Biochemist: The target is bacterial phosphopantetheine adenylyltransferase: MKRAVKAIYPGSFDPITNGHIYIAERAASIFDEVRVSVLVNSQKRSTFSVDERCSMAREALSYLPNVTVGHFQGLLVDYLRCEESRVIIRGLRAMSDFEYEFQMALMNRQLAPEIETFFIVTDPQYSYISSSVIRDIFQFGGSVHDVVPPGVFRRLRERFPPQTPQTPQRNPAGEQRKTEGGAP

The starting binder is this nanobody: QVQLVESGGGSVQAGGSLRLSCAASGVLSNILIMGWFRQAPGKQREFVAAIYVSNDRAYYADSVKGRFTITRDNAKNTMYLQMDSLKPEDTAVYYCNAVKRIGPVQVEQYWGQGTQVTVSS

The predicted pose of the binder on its target:
Amino acid sequence: MKRAVKAIYPGSFDPITNGHIYIAERAASIFDEVRVSVLVNSQKRSTFSVDERCSMAREALSYLPNVTVGHFQGLLVDYLRCEESRVIIRGLRAMSDFEYEFQMALMNRQLAPEIETFFIVTDPQYSYISSSVIRDIFQFGGSVHDVVPPGVFRRLRERFPPQTPQTPQRNPAGEQRKTEGGAP
Amino acid sequence: QVQLVESGGGSVQAGGSLRLSCAASGVLSNILIMGWFRQAPGKQREFVAAIYVSNDRAYYADSVKGRFTITRDNAKNTMYLQMDSLKPEDTAVYYCNAVKRIGPVQVEQYWGQGTQVTVSS
Repeated sequence: MKRAVKAIYPGSFDPITNGHIYIAERAASIFDEVRVSVLVNSQKRSTFSVDERCSMAREALSYLPNVTVGHFQGLLVDYLRCEESRVIIRGLRAMSDFEYEFQMALMNRQLAPEIETFFIVTDPQYSYISSSVIRDIFQFGGSVHDVVPPGVFRRLRERFPPQTPQTPQRNPAGEQRKTEGGAP
Repeated sequence: QVQLVESGGGSVQAGGSLRLSCAASGVLSNILIMGWFRQAPGKQREFVAAIYVSNDRAYYADSVKGRFTITRDNAKNTMYLQMDSLKPEDTAVYYCNAVKRIGPVQVEQYWGQGTQVTVSS
């Protein structure tokens, strides 16, 4: 008798990007359930609130029948135990992600030996995309239309309204300053 | 550019069975997911079942697990919903749905006109 496999895809998702959607879609085709889980880090200032990040993720992932969106704070392995899951999903964009993700996977296994981390390699077209890079590009007037969902693009415009022609040297920090979003 | 036509709806006594069909036509490349939703009078449309085209893995709402079975016939571009052990609360208009990739992670959804299913006590 096969038991349903529920996988947790944790991250900051600040905001969710097309790279995250790619990973979630691939995971959804493999596992019985995927719960995209927004990390609440009280010690780190996020660009979007938890509710905003969850809303954007739900909207962007609504076409996937076996994907749900939640949030958590505290230790990831404790969250997995509460969700009755033994599978962590992480995306790998580039080799530079591997060292950090490998160390985190080892730490999580030490804390909860029953929990396994599965890595999904991203599509090469998203290997250079992160939430922090997207926020930075958008704030400097660059186009991110092709790398985020339409709902995320709309919310970026609301949070960072356009100003007069933007140059980094001539635009003193009157706009909302970006914060480093950190790793998911 | 994708047309979906449902058939097989009708009236049945509680405990009976029905099989819905959804025929797809038009430009059918890049369809990722096909599925069924339903809407009872005065309620929101709700998910019933879906199938991933790439591997035929099926997913069901909790309210129908074990009673409904979704399948596909790729040669006929047709999806089926076998509904067994029907209950009065299954009464609804059933809509066929298809999710098509139109960009790298952009999708477009297509809907049929709906077919009425009525389950009497």

Structural biologist: All structures and binding effects here are inferred by computation, not observed.

Biochemist: Suppose the binder gets valine in place of Ile33 and arginine in place of Tyr52. What happens to binding?

Structural biologist: Predicted binding falls sharply. In CDR2, Tyr52 rests against target Ala28, Ser29, Leu64 and Pro65 and hydrogen-bonds to Asn66, while CDR1's Ile33 only grazes the target. The variant cannot be placed reliably, so its contacts are unknown, but losing the ring is a plausible cause.

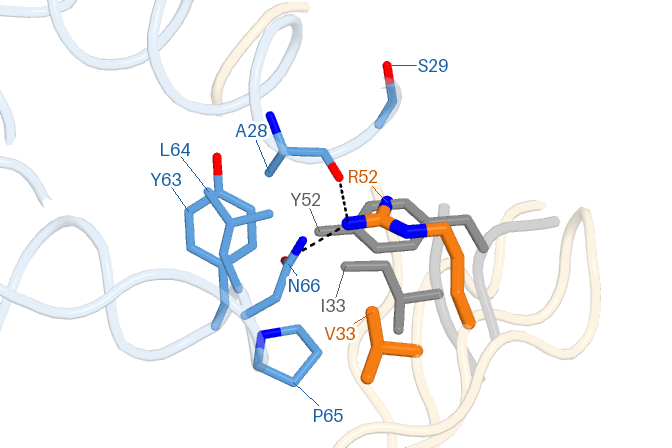
Arginine at 52 and valine at 33 near target Ala28, Ser29 and Tyr63 to Asn66, with old side chains gray, new ones orange and target residues blue. In every panel, a dashed line is a polar contact in that particular model; the description keeps to bonds found in a majority of the models.

Biochemist: Say whether binding rises with tyrosine in place of both Ile33 and Asn55, methionine in place of Val99 and leucine in place of Val105.

Structural biologist: It doesn't; predicted binding is far lower, with no dependable pose. Asn55 normally hydrogen-bonds to the target's Ser29 backbone. In CDR3, Val99 meets target Tyr63, and Val105 meets target Asn18, Tyr22 and Tyr126. Every replacement is larger, so crowding is possible.

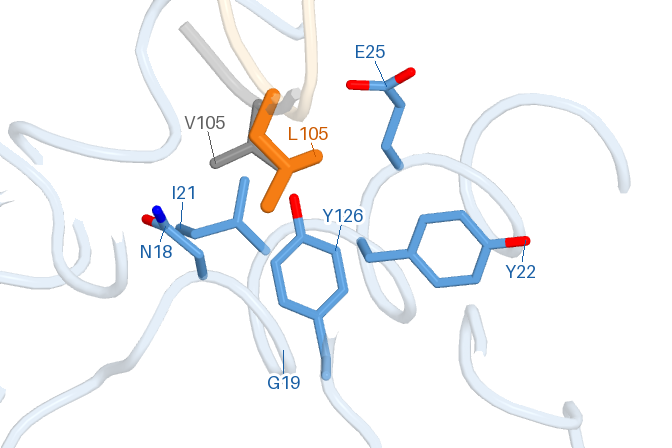
Leucine at 105 near target Asn18, Tyr22 and Tyr126.

Biochemist: Is tyrosine in place of Leu32, with glutamate in place of Tyr52, beneficial, detrimental or neutral?

Structural biologist: Highly detrimental in the prediction, and the placement is uncertain. Leu32, in CDR1, only brushes target Glu25. Glutamate would put a charge against the largely nonpolar patch that Tyr52 covers, which may be costly.

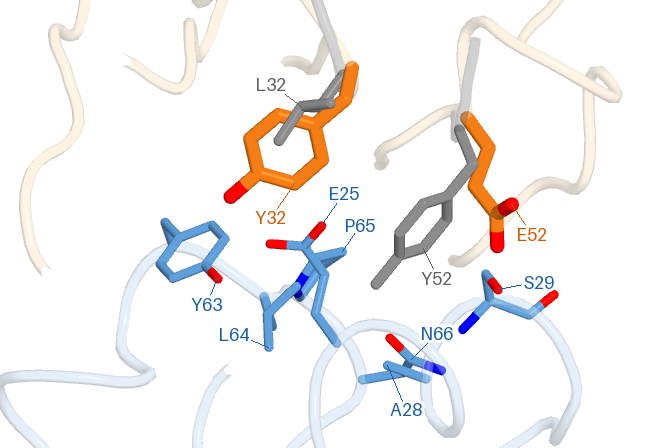
Glutamate at 52 and tyrosine at 32, overlaid on the starting pose near target Glu25, Ala28 and Leu64.

Biochemist: Would tryptophan in place of Tyr52, glutamine in place of Lys100, leucine in place of Pro104 and isoleucine in place of Val107 help or hurt?

Structural biologist: Neither, really: predicted binding is about level, so the starting design remains the template. Tryptophan keeps most of tyrosine's contacts, including the bond to target Asn66, suggesting that another aromatic fits. Leu104 packs against target Tyr22, Asp123, Gln125 and Tyr126, where proline hardly reaches. Position 107 still meets target Tyr63, and 100 makes no lasting contact. The binder's Tyr59 loses its hydrogen bonds to the target backbone, perhaps offsetting the added packing.

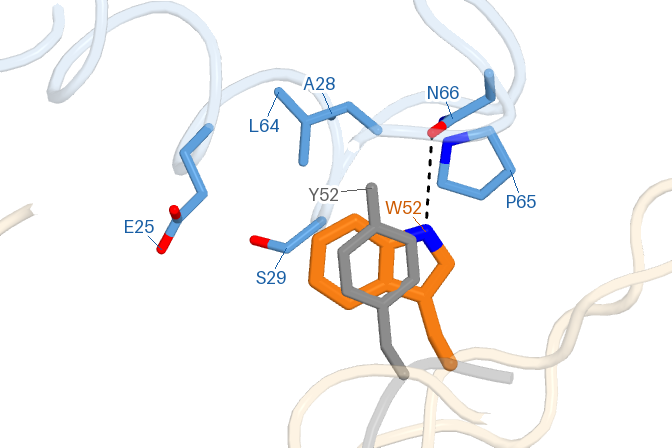
Tryptophan at 52 near target Ala28, Ser29, Leu64 and Asn66.

Biochemist: Could leucine in place of Ala50, histidine in place of Asn55, lysine in place of Tyr59 and tyrosine in place of Val105 boost binding?

Structural biologist: No, it is expected to weaken greatly. In the template's CDR2, Ala50 touches target Pro65, and Tyr59 bonds to the backbone of target Ala28 and Phe31. Larger residues at 50 and 105 may not fit, but no trustworthy structure shows this.

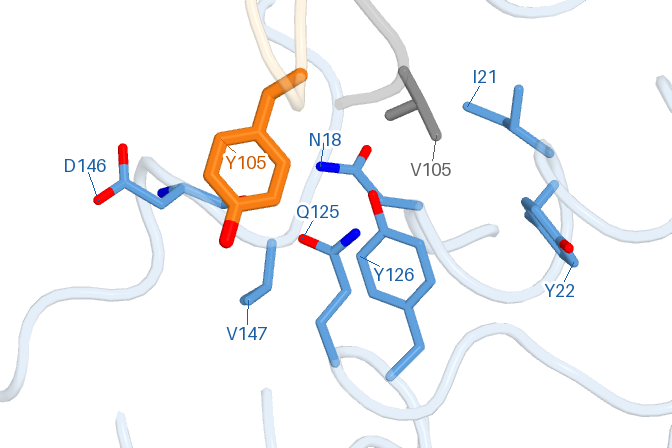
Tyrosine at 105, overlaid on the template's pose near target Asn18, Tyr22 and Tyr126.

Biochemist: What happens with tryptophan in place of Ile33, alanine in place of Arg57, asparagine in place of Tyr59 and phenylalanine in place of Val99?

Structural biologist: Computed binding decreases steeply, leaving no clear pose. Alanine cannot keep the salt bridge from CDR2's Arg57 to target Asp32, and the new rings might crowd target Tyr63.

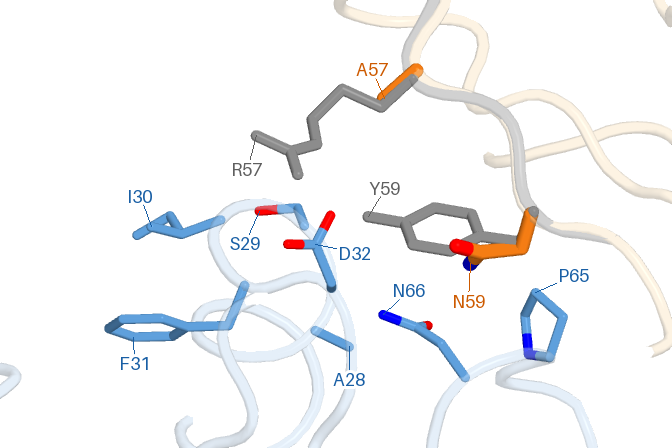
Asparagine at 59 and alanine at 57, overlaid on the template's pose near target Asp32 and Asn66.

Biochemist: Does lysine in place of Leu32, with leucine in place of Arg57, raise binding?

Structural biologist: It doesn't; modelled binding drops heavily. The new contacts are uncertain, but leucine's side chain can reproduce neither arginine's salt bridge nor its hydrogen bond to the target's Ile30 backbone.

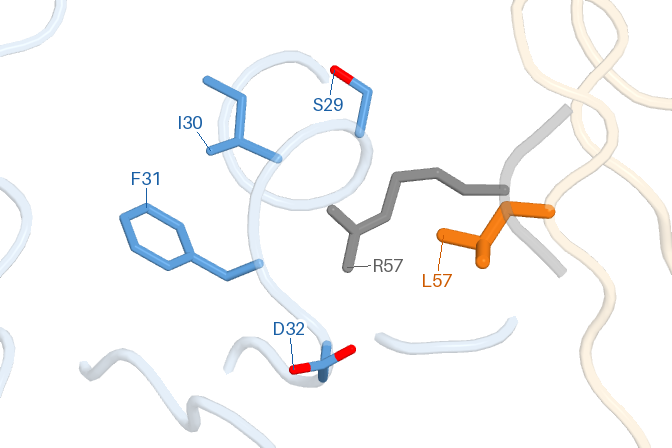
Leucine at 57 near target Ser29 to Asp32.

Biochemist: Choose a label for threonine in place of Ala58 with leucine in place of Ile102: beneficial, detrimental or neutral.

Structural biologist: Detrimental, by prediction. Neither position, in CDR2 and CDR3 respectively, holds a steady target contact before or after. The binder shifts and its Tyr52 loses touch with target Leu64, so the effect may be indirect.

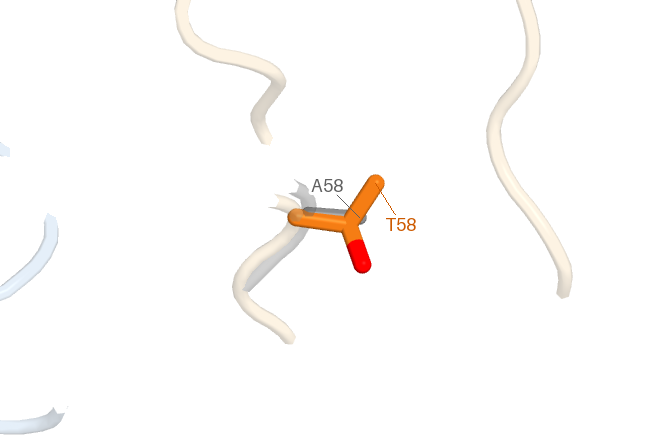
Threonine at 58, with the template overlaid on the new pose and no target residue close enough to draw.

Biochemist: Would glycine in place of Ala50, lysine in place of Arg57, asparagine in place of Tyr59 and proline in place of Val105 help or hurt?

Structural biologist: Help, the prediction says, and this variant becomes the template. Lys57 keeps the salt bridge and lies along target Ile30, Phe31 and Asp32. Asn59 bonds to the target backbone at Asp32 instead of Ala28 and Phe31. Pro105 sits against target Asn18 and Ile21, while Gly50 gives up target Pro65. The fit may be closer, but no single mutation can take the credit.

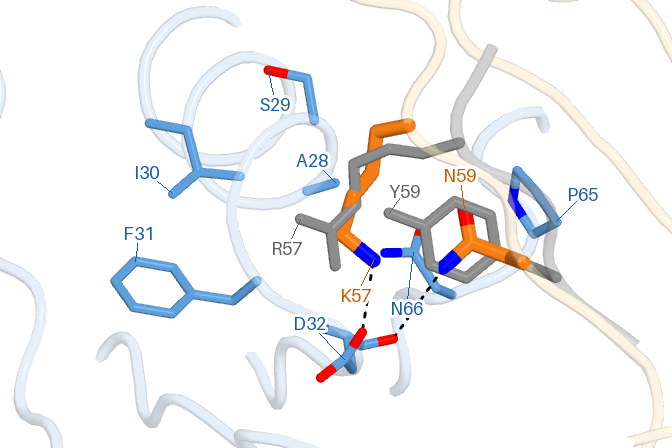
Asparagine at 59 and lysine at 57 near target Ile30, Phe31, Asp32 and Asn66.

Biochemist: Could isoleucine in place of Tyr52 and arginine in place of Asn59 strengthen binding?

Structural biologist: No, predicted binding is much weaker, with no settled placement. Isoleucine lacks tyrosine's ring and cannot match its hydrogen bond to target Asn66, and arginine may be too long for asparagine's spot.

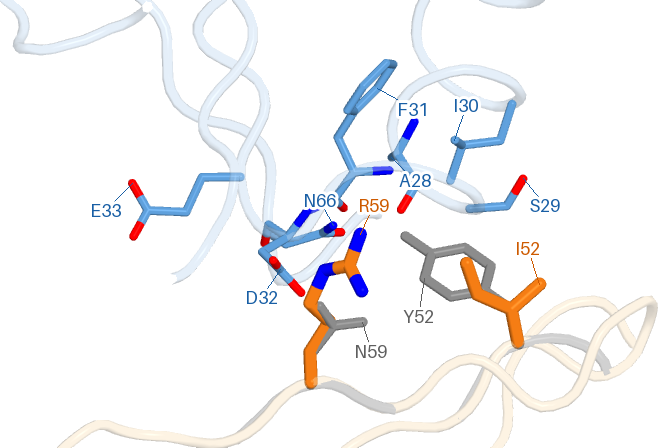
Isoleucine at 52 and arginine at 59, overlaid on the template's pose near target Ala28, Asp32 and Asn66.

Biochemist: What happens with histidine in place of Lys57 and threonine in place of Asn59?

Structural biologist: Predicted binding increases, making this the new template. His57 gives up the salt bridge, but nestles against target Ser29 and Ile30 and hydrogen-bonds to the Phe31 backbone. Thr59 loses asparagine's backbone bond yet still touches target Asn66. Pairing with target Asp32's charge therefore seems dispensable.

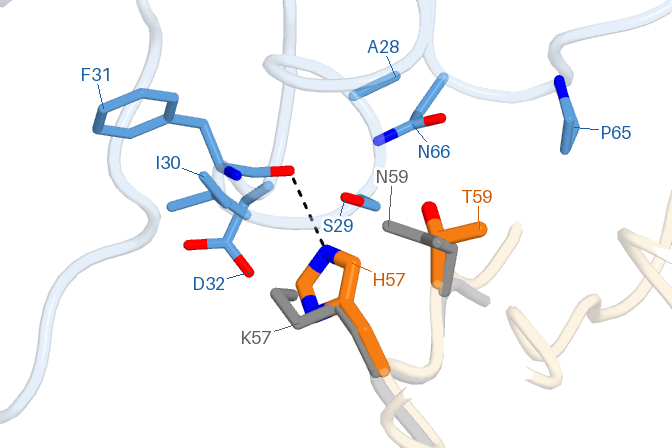
Histidine at 57 and threonine at 59 near target Ser29, Ile30, Phe31 and Asn66.

Biochemist: Say whether lysine in place of Arg101, with leucine in place of Pro104, raises binding.

Structural biologist: It doesn't; computed binding is far lower. In CDR3, Lys101 retains arginine's salt bridge to target Glu25, and Leu104 adds a backbone hydrogen bond to target Asn18 and packing against Tyr22 and Tyr126. These contacts don't explain the loss.

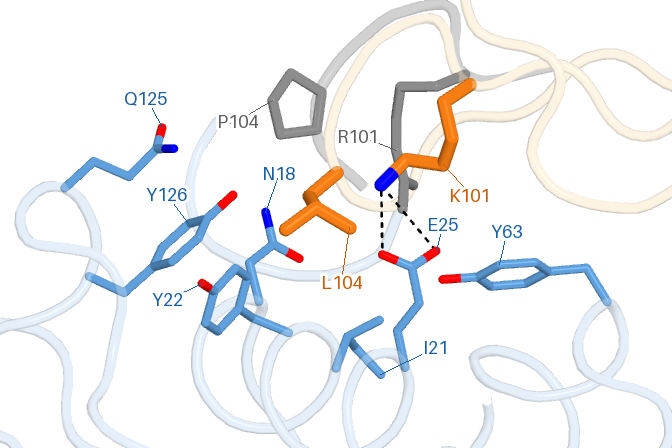
Leucine at 104 and lysine at 101 near target Asn18, Tyr22, Glu25 and Tyr126.

Biochemist: How would you label glutamine in place of Leu32 with valine in place of Tyr52?

Structural biologist: Strongly detrimental, as modelled, and the pose is unresolved. In this template Leu32 leans on target Glu25, so both mutations alter contacting residues. Valine is probably too small to cover tyrosine's patch.

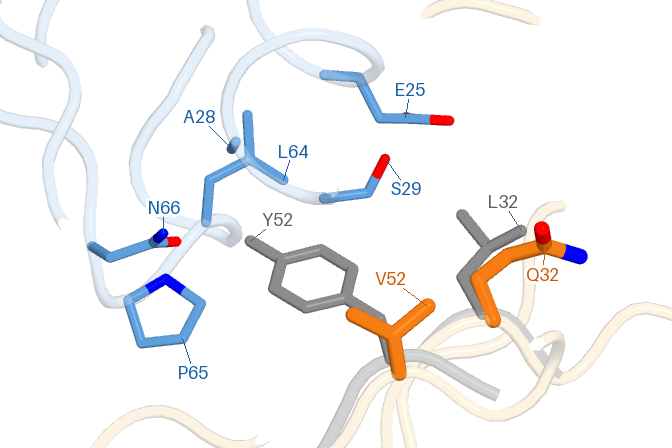
Valine at 52 and glutamine at 32, overlaid on the template's pose near target Glu25, Ala28 and Leu64.

Biochemist: Would valine in place of Ile33 and leucine in place of Val99 help or hurt?

Structural biologist: Hurt, and badly, according to the prediction. Ile33 now rests on target Leu64, and Val99 on target Tyr63. The new contacts cannot be trusted, but both mutations preserve hydrophobicity, so exact shape may matter.

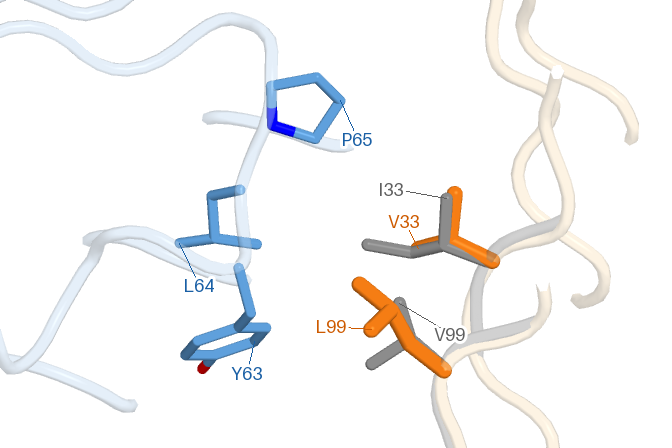
Valine at 33 and leucine at 99, overlaid on the template's pose near target Tyr63, Leu64 and Pro65.

Biochemist: Could lysine in place of Leu32, phenylalanine in place of Ile33, tyrosine in place of Asn55 and serine in place of His57 boost binding?

Structural biologist: No, a large reduction is expected, with no convincing pose. All four template residues touch the target, with Asn55 and His57 bonding to its backbone, so the cause cannot be singled out.

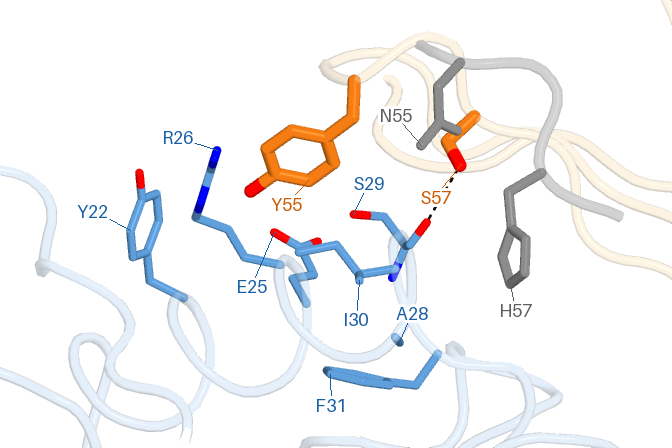
Serine at 57 and tyrosine at 55 near target Ser29, Ile30 and Phe31.

Biochemist: What happens with serine in place of His57, lysine in place of Arg101, valine in place of Pro104 and histidine in place of Gln106?

Structural biologist: Modelled binding decreases greatly, and the placement is unclear. Serine may be too short for histidine's contacts. The CDR3 mutations could also disturb Arg101's salt bridge or Gln106's packing against target Pro150.

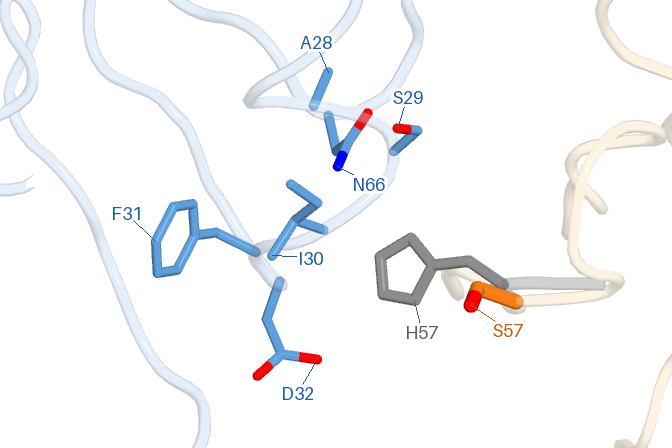
Serine at 57, overlaid on the template's pose near target Ser29, Ile30 and Phe31.

Biochemist: Which design is best overall?

Structural biologist: The one carrying Gly50, His57, Thr59 and Pro105. It is predicted to bind far better than the start, with a confidently modelled interface: QVQLVESGGGSVQAGGSLRLSCAASGVLSNILIMGWFRQAPGKQREFVAGIYVSNDHATYADSVKGRFTITRDNAKNTMYLQMDSLKPEDTAVYYCNAVKRIGPPQVEQYWGQGTQVTVSS

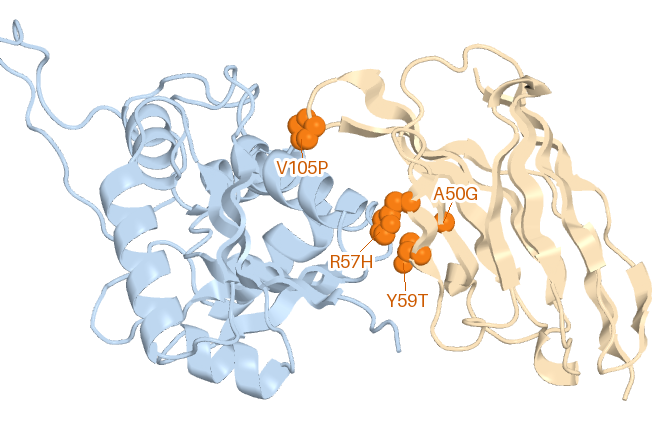
The final complex, with the target pale blue, the binder pale orange and side chains that differ from the start as orange spheres.

Biochemist: What does this target want from a binder?

Structural biologist: The predictions favor an aromatic, hydrogen-bonding residue at binder position 52, spanning target Ala28, Ser29, Leu64 and Asn66. Nearby, they favor polar side chains that bond to the target backbone, Asn55 and His57, alongside a compact Thr59 and Gly50. Aliphatic Ile33, Val99 and Val107 cover target Tyr63 and Leu64, and framework Phe47 covers target Pro65. Arg101 and Leu32 engage target Glu25, while Pro105 and Gln106 pack against the target's helices.

They disfavor variants with nonaromatic residues at 52, replacements at 32, 33, 55 or 99, or lysine at 101, though each of those mutations comes with others, so individual blame is tentative. Extra contacts alone do not ensure better predicted binding.